The target is a bacterial DUF427 domain-containing protein.

Target sequence: MTASAPGDPHAEERARLRALPRARPDHIVVPEPGQVSVWDFPRPPRVEPVPLRVRVELGGQTIVDTTAALRVCETSSPPAYYVPPTDIVPGCLEPSERTSFCEWKGVAIYWTVLAGGRRAKDAAWSYRTPDPGYERIKDYVAFYPRRMGACWVGEHRVEPQPGLYYGGWITPELVGPFKGAPGSETW

Starting minibinder sequence: RKSRRELFDIFLSFHRENGLDPEAAAMGFAPSAISDEDDDDPAFDREFREILIEYFRAAYAELEAKGAAPGLKLTPERFEAIVNER

Structure prediction before any mutation:
């Protein structure tokens, strides 16, 4: 990992966030064959291709149907799924003024999702200029599954990551505990 | 009925008034979850309210563990009543 260059407007916040103490809970589930523990995911997060069909629905309308998704796997969390913008139904994303900062991926911009007569404000995000190491997800869009009608990985309907902050997708092979509920803030 | 924003503001005020950390508490809630600008989504609205109550109970339990909860007017039962008020 290369140190931040001079003139990085987020240098202090990046350093602070990367230095935060990280707790491991005492009830991490040991995976059985065929399972994957989110506690075995790395920090910094790993980007990997999704070899399955990924779909997103809102308002009864399918707005994503792709075999080209990526996912980002980070310690403690179910992965966030990132889909290529070319595989999203045109006209269903409205830009938002909202941004956020990730100490690994950089500045996220947000989208309001419009489909099937429904409007879900700030229900998706993307990285226009992702930080070094995350170039593969440039302009890919991730969706909060709790804000969609349904999200699917293969034949499995996704369960949303606990709480109301993170947009990770829980699939049946994952074991936790999953970051997001009260008491998990330092995970 | 109070909006998601109004309920969230009550939740954060509880943290400030009782010496908890409202910025840390807010980290459990994406801006999209709090927005009043969504269309009517009863399923999400119900989930938001249920999860907000869960977070409030955890904050209250923290005060109980410190001996700081006796005598507080805003209890989990009262907060739930506020959340569910029509």
């Amino acid at each position: 990992m290369t140190a931040s260059a001079p003139g990085d407007p987020h240098a202090e916040e990046r350093a602070r966030l990367r230095a935060l103490p990280r707790a491991r809970p005492d009830h991490i589930v040991v995976p059985e064959p065929g399972q994957v523990s989110v506690w075995d995911f790395p920090r910094p997060p790993r980007v990997e291709p999704v070899p399955l069909r990924v779909r997103v629905e809102l308002g009864g309308q399918t707005i994503v149907d792709t075999t080209a998704a990526l996912r980002v796997c980070e310690t403690s969390s179910p992965p966030a799924y990132y889909v290529p913008p070319t595989d999203i139904v045109p006209g269903c994303l409205e830009p938002s003024e909202r941004t956020s900062f990730c100490e690994w991926k950089g500045v996220a911009i947000y989208w309001t999702v419009l489909a099937g007569g429904r409007r879900a404000k700030d229900a998706a995000w993307s990285y226009r200029t992702p930080d070094p190491g995350y170039e593969r997800i440039k302009d890919y869009v991730a969706f909060y599954p709790r804000r969609m009608g349904a999200c699917w990985v293969g034949e499995h309907r996704v369960e949303p990551q606990p709480g109301l902050y993170y947009g990770g997708w829980i699939t049946p092979e994952l074991v936790g505990p999953f970051k997001g509920a009260p008491g998990s803030e330092t995970w | 009925r109070k909006s998601r924003r109004e309920l969230f503001d009550i939740f954060l005020s509880f943290h400030r008034e009782n010496g908890l950390d409202p910025e840390a508490a807010a980290m459990g809630f994406a801006p999209s979850a709090i927005s009043d600008e969504d269309d009517d989504d009863p399923a999400f609205d119900r989930e938001f309210r249920e999860i907000l109550i869960e977070y409030f109970r955890a904050a209250y339990a923290e005060l109980e563990a410190k001996g700081a909860a006796p005598g507080l007017k805003l209890t989990p039962e009262r907060f739930e009543a506020i959340v569910n008020e029509r």

All structures and binding outcomes here are model predictions, and experiments might show something different.

## Step 1: Loop positions 29, 33 and 35

With F29->L, A33->R and S35->N, the binder is predicted to underperform the parent sequence, here the starting design. Binder F29 and A33 both lie against target L164, whereas L29 only grazes it. Binder R33 meets target D122 but puts a positive charge near target R147, and N35 loses the serine's contact with target K121. The binder shifts, and its A30 loses a backbone hydrogen bond to target L164. Poorer packing and repulsion may both contribute, and the replacements are dropped.

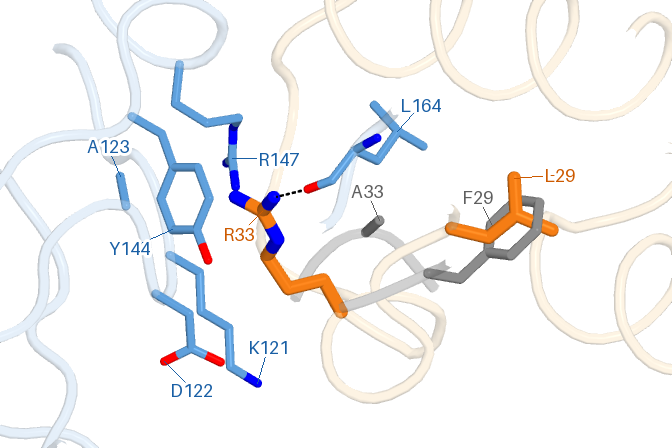
A33->R and F29->L near target D122, R147 and L164, with the old binder laid onto the new pose (old side chains gray, new ones orange, target residues blue). Only one of the repeated predictions is pictured each time, with dashes for its possible hydrogen bonds; the text counts only contacts that most of the models share.

## Step 2: A glycine and two glutamates

Against the parent sequence, G28->T with E37->R and E54->Q likely loses on predicted binding. T28 lacks the glycine's backbone hydrogen bond to target Y165, perhaps because a branched side chain prevents a close approach. Reversing the charge at binder position 37 removes a salt bridge to target K121, and Q54 loses touch with target P182. Any of these could matter, and none is kept.

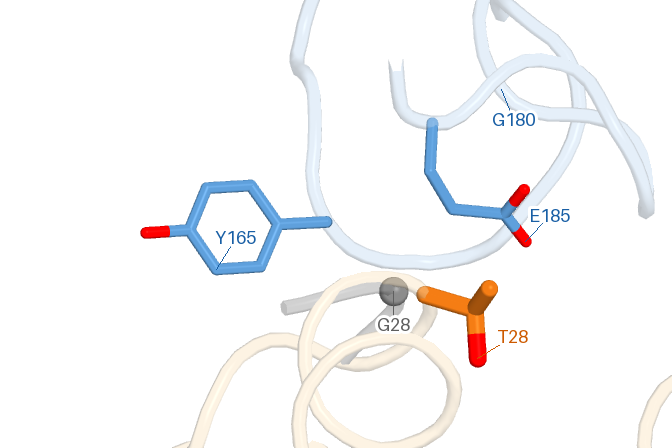
G28->T beside target Y165, G180 and E185.

## Step 3: Glutamate at position 51

For the I51->E variant, modelled binding deteriorates sharply. I51, in the binder's third helix, rests on target G163 and L164, while glutamate reaches only the leucine. Binder D38 also loses its bonds to target K121 and R147. Moving a charge out of water onto a nonpolar patch is probably costly, and isoleucine stays.

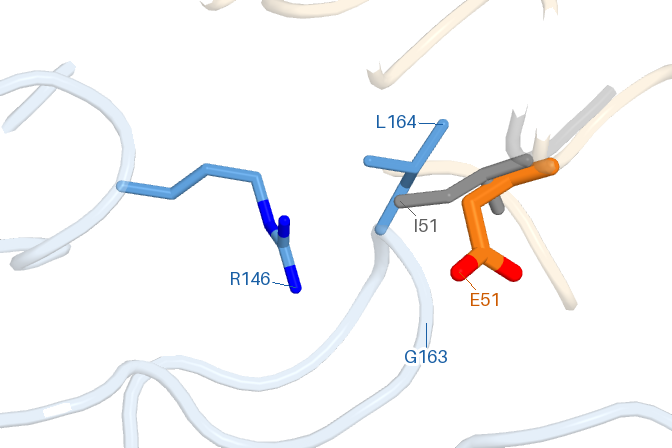
I51->E beside target R146, G163 and L164.

## Step 4: Positions 32, 39 and 55

Should the binder carry S32->D, D39->W and Y55->L, its affinity is expected to fall steeply. In the parent sequence, S32 hydrogen-bonds to target R147, D39 engages target R118 and R119, and Y55 meets target G180 and P182. The variant cannot be placed reliably on the target, so its contacts are unknown. Disturbing these separate anchors together may explain the result. The parent sequence stands.

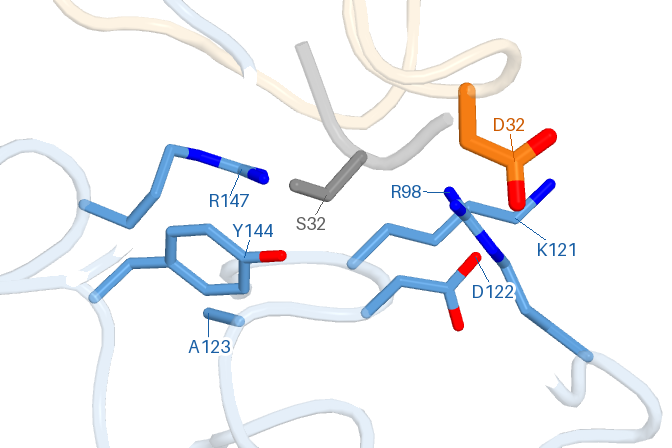
S32->D with target R98, D122 and R147.

## Step 5: Positions 39, 54 and 55

Assessed with D39->P, E54->D and Y55->R, the binder underperforms the parent sequence in the model. Proline has neither a charge nor a backbone NH, and P39 loses the salt bridge to target R118 and the hydrogen bonding to target R119. The shorter D54 misses target P182. R55 preserves the tyrosine's contacts, which suggests that the other replacements bear more of the cost. All three are discarded.

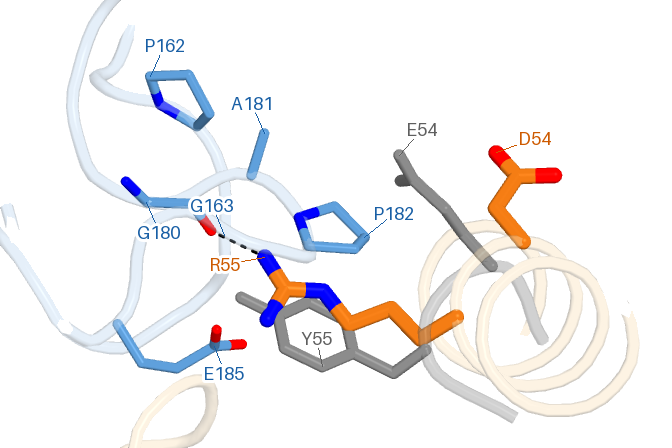
Y55->R and E54->D near target G180, P182 and E185.

## Step 6: Tryptophan at position 29

Against the parent sequence, F29->W likely loses on computed binding. Either ring lies against target L164, but with tryptophan, binder S32 loses its backbone hydrogen bond to target R147. Binder D38 also releases target K121 and R147, although binder D39 picks up the arginine. The bulkier ring may unsettle the binder's loop, and phenylalanine remains.

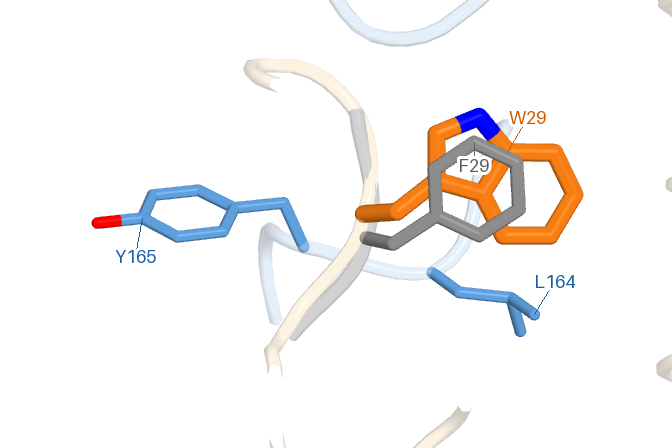
F29->W beside target L164 and Y165.

## Step 7: Tryptophan at position 55

For the Y55->W variant, predicted binding improves. The tyrosine, in the binder's third helix, touches target P182 and hydrogen-bonds to the backbone of target G180. Tryptophan gives up that bond but spreads across A181, P182 and E185 in the same target loop. Its broader face apparently more than repays the loss. W55 joins the parent sequence.

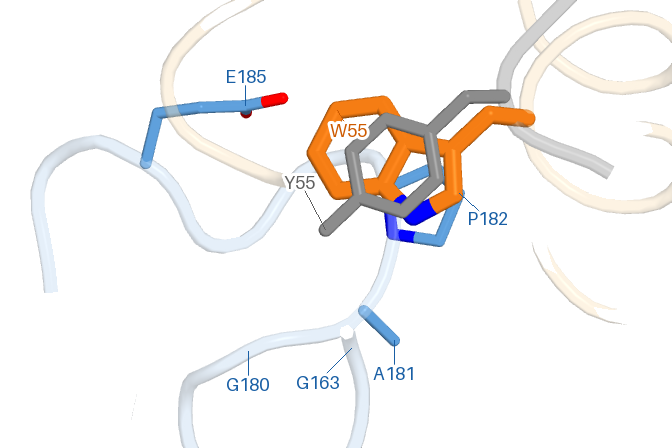
Y55->W beside target G180, A181, P182 and E185.

## Step 8: Phenylalanine at position 60

Should the binder carry Y60->F, its affinity is expected to hold roughly steady. Neither ring makes lasting contact with the target, so the hydroxyl probably adds little to the interface. Tyrosine is retained.

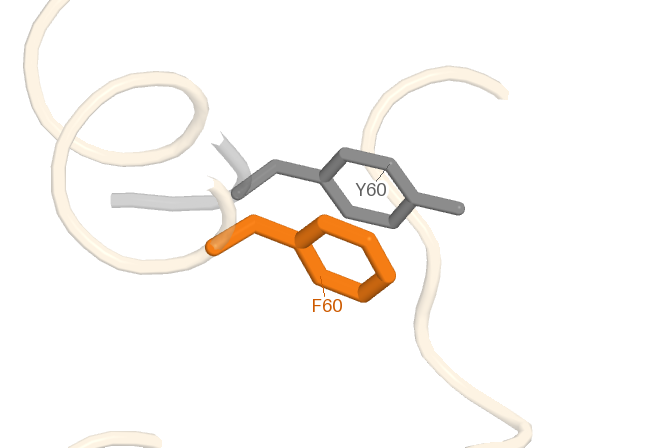
Y60->F, with no target residue close enough to draw.

## Step 9: Positions 24, 30 and 40

With A24->R, A30->L and D40->I, the binder is predicted to perform much like the parent sequence. R24 gains a salt bridge to target E185. L30 keeps the backbone bond to target L164 while exchanging target Y165 for Y144, and I40, like the aspartate, only brushes target R118. Losses elsewhere, including the salt bridge from binder D41 to target R118, may offset the gains. Nothing is carried forward.

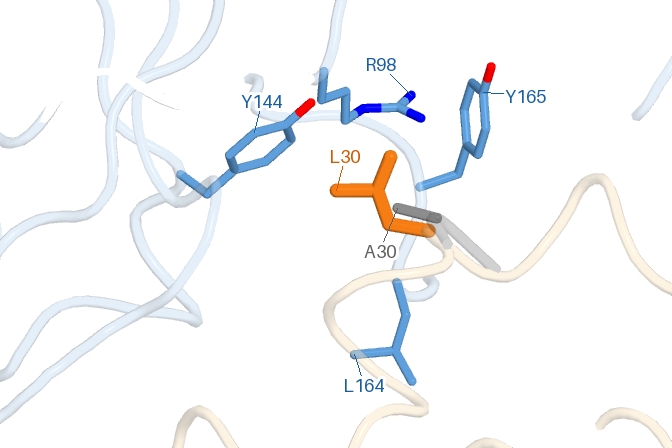
A30->L among target Y144, L164 and Y165.

## Step 10: Lysine at position 54

Against the parent sequence, E54->K loses heavily on predicted binding. Glutamate rests on target P182, whereas lysine finds no stable partner. The binder's acidic loop also rearranges its contacts, with E37 losing its salt bridge to target K121. The charge reversal may be unfavorable against a site rich in basic residues, but the local contacts hardly explain so large a drop. E54 stays.

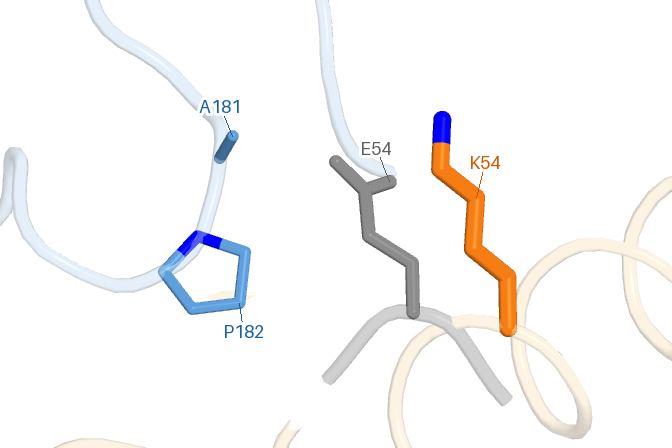
E54->K near target A181 and P182.

## Step 11: Histidine at position 55

For the W55->H variant, modelled binding probably deteriorates. The smaller ring still touches target P182 but loses A181 and E185, and binder G28 loses its backbone bonding to target L164 and Y165. This supports the idea that the site rewards a broad ring. Tryptophan is kept.

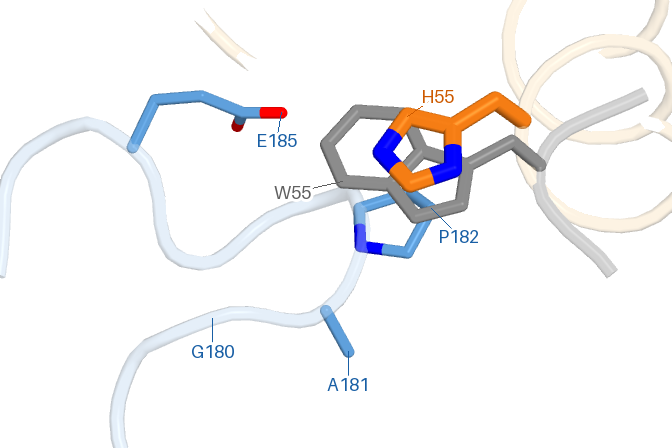
W55->H beside target A181, P182 and E185.

## Step 12: Positions 30, 41 and 58

Should the binder carry A30->F, D41->Q and A58->V, its computed affinity falls sharply. F30 adds packing against target Y144, R147 and L164, while binder A33 loses its hold on that leucine. Neutral Q41 gives up the salt bridge to target R118, and V58 touches target P182 as alanine does. Lost charge pairing or crowding could outweigh the added packing. The parent sequence is unchanged.

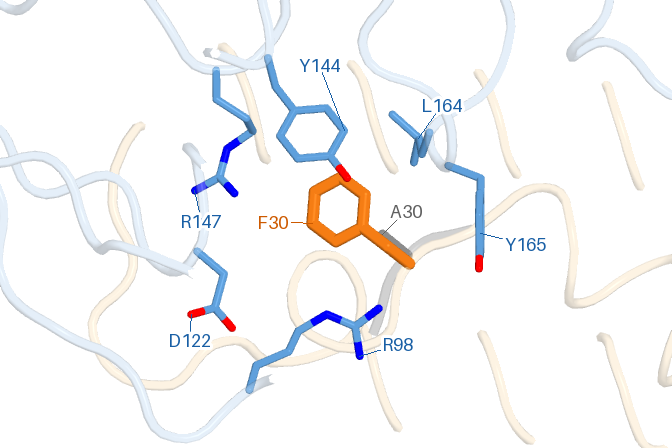
A30->F among target Y144, R147, L164 and Y165.

## Step 13: Positions 30, 44 and 55

Assessed with A30->L, F44->H and W55->L, the binder is predicted to fall far short of the parent sequence. No dependable bound arrangement emerges. Binder F44 normally covers target R146, R147 and L164, and W55 spans the target loop around P182. Since L30 appears in the tie at step 9, shrinking these aromatic side chains is the likelier cause. The set is dropped.

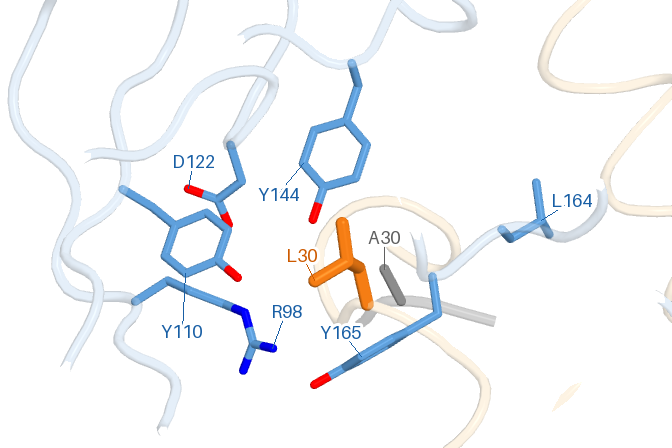
A30->L with target Y144, L164 and Y165.

## Step 14: Positions 15, 47 and 85

Against the parent sequence, H15->L with E47->A and E85->A likely wins on predicted binding. The contacts do not explain why: A47 gives up a salt bridge to target R146, and binder positions 15 and 85 have no lasting target contact before or after. Leucine and alanine favor helices and might stabilize the binder, but no single replacement can be credited. All three enter the parent sequence.

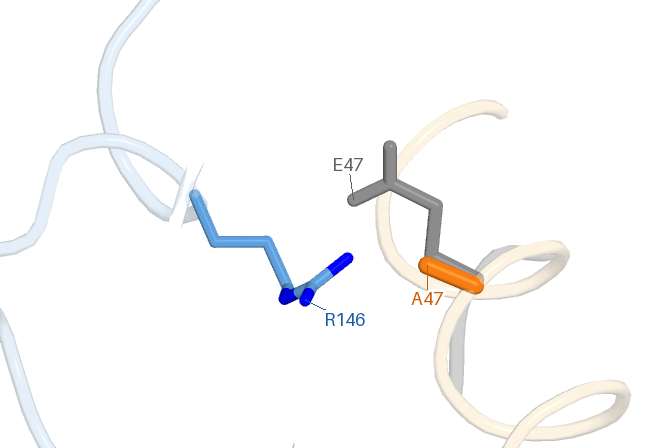
E47->A beside target R146.

## Step 15: Positions 41, 47 and 55

For the variant with D41->E, A47->Y and W55->V, computed binding deteriorates greatly. E41 keeps the salt bridge to target R118 and reaches target L58, G59 and G149, while Y47 meets target R146, G163 and L164. Of the tryptophan's partners, however, V55 retains only target P182. That loss echoes step 11 and may dominate, though it is not isolated here. None is adopted.

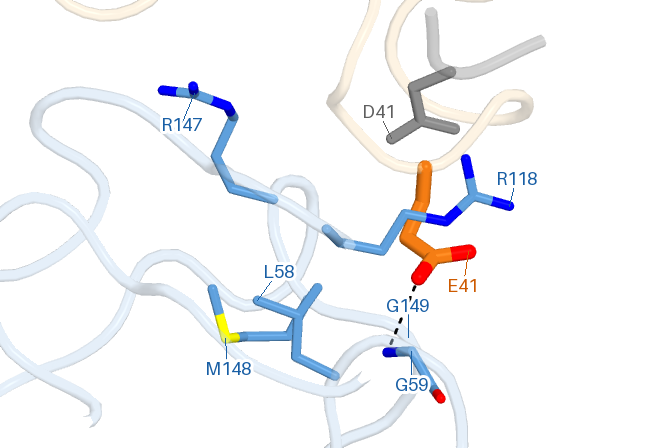
D41->E near target L58, G59, R118 and G149.

## Step 16: Position 60 revisited

Should the updated parent sequence carry Y60->F, its predicted affinity stays about level. This position in the binder's third helix still makes no consistent target contact with either ring, and tyrosine again remains.

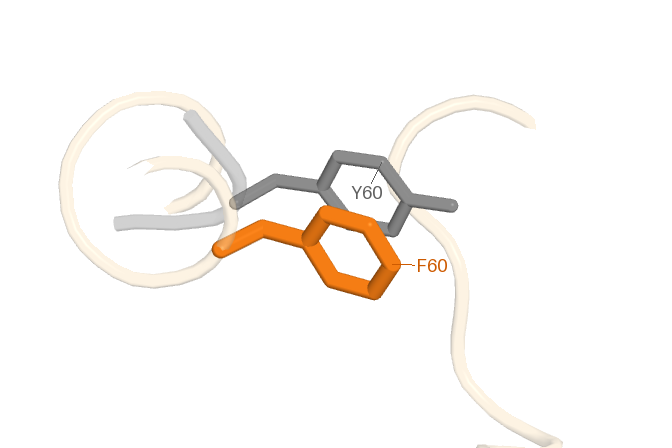
Y60->F, with no target residue near enough to show.

## Step 17: Positions 27, 51 and 55

With M27->Q, I51->E and W55->H, the binder is predicted to underperform the parent sequence by a wide margin. Q27 only skims target E185, where methionine packs. E51 sets a charge against target G163 and L164, and H55 loses target A181 and E185. The latter two replacements are each unfavorable alone, so the effect of Q27 is unclear. The set is discarded.

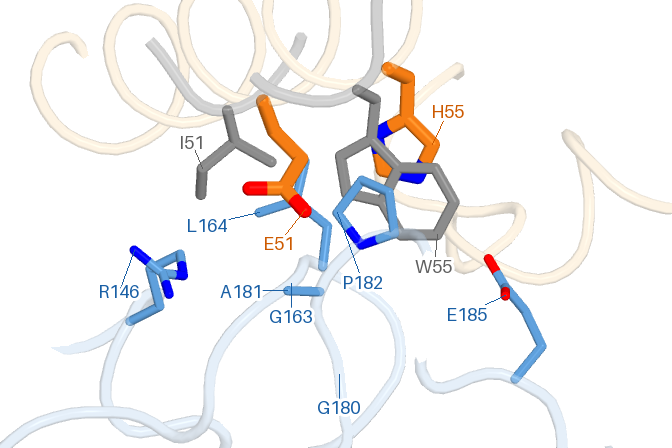
I51->E and W55->H near target G163, L164, P182 and E185.

## What the target favors

The best design carries H15->L, E47->A, Y55->W and E85->A. It is predicted to bind far better than the starting design, with a confidently modelled interface.

Final sequence: RKSRRELFDIFLSFLRENGLDPEAAAMGFAPSAISDEDDDDPAFDRAFREILIEWFRAAYAELEAKGAAPGLKLTPERFEAIVNAR

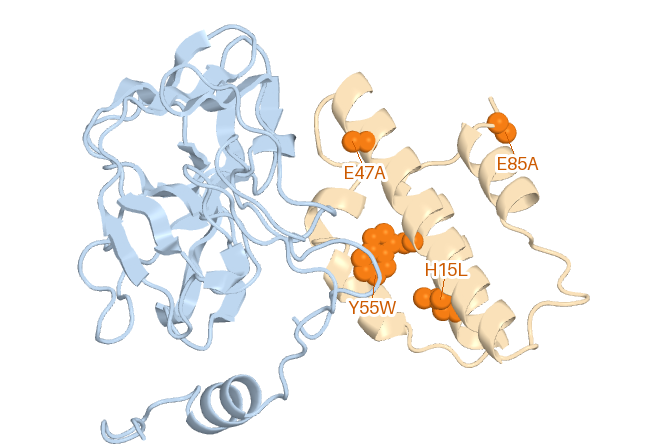
The final complex, with the target pale blue, the binder pale orange and side chains that differ from the start as orange spheres.

The predictions favor a nonpolar cluster around target L164, formed by binder F29, A33, F44, F48 and I51, alongside backbone hydrogen bonds from binder G28 and A30. Against the target loop around P182, they favor a broad aromatic ring at binder position 55, where tryptophan is the only replacement that improves predicted binding by itself. Binder M27, E54 and A58 complete that patch. Target R118, K121 and R147 are matched by the binder's acidic E37, D38, D39 and D41, with a hydrogen bond from its small, polar S32.

The predictions argue against glutamate at binder position 51, lysine at 54, tryptophan at 29 and smaller side chains at 55. Stripping the loop acids that form salt bridges also looks risky, although that evidence comes only from combined replacements. The binder's salt bridge at position 47 and hydroxyl at position 60 appear dispensable, and extra contacts from large rings at 30 or 47 do not rescue variants that disturb an existing anchor.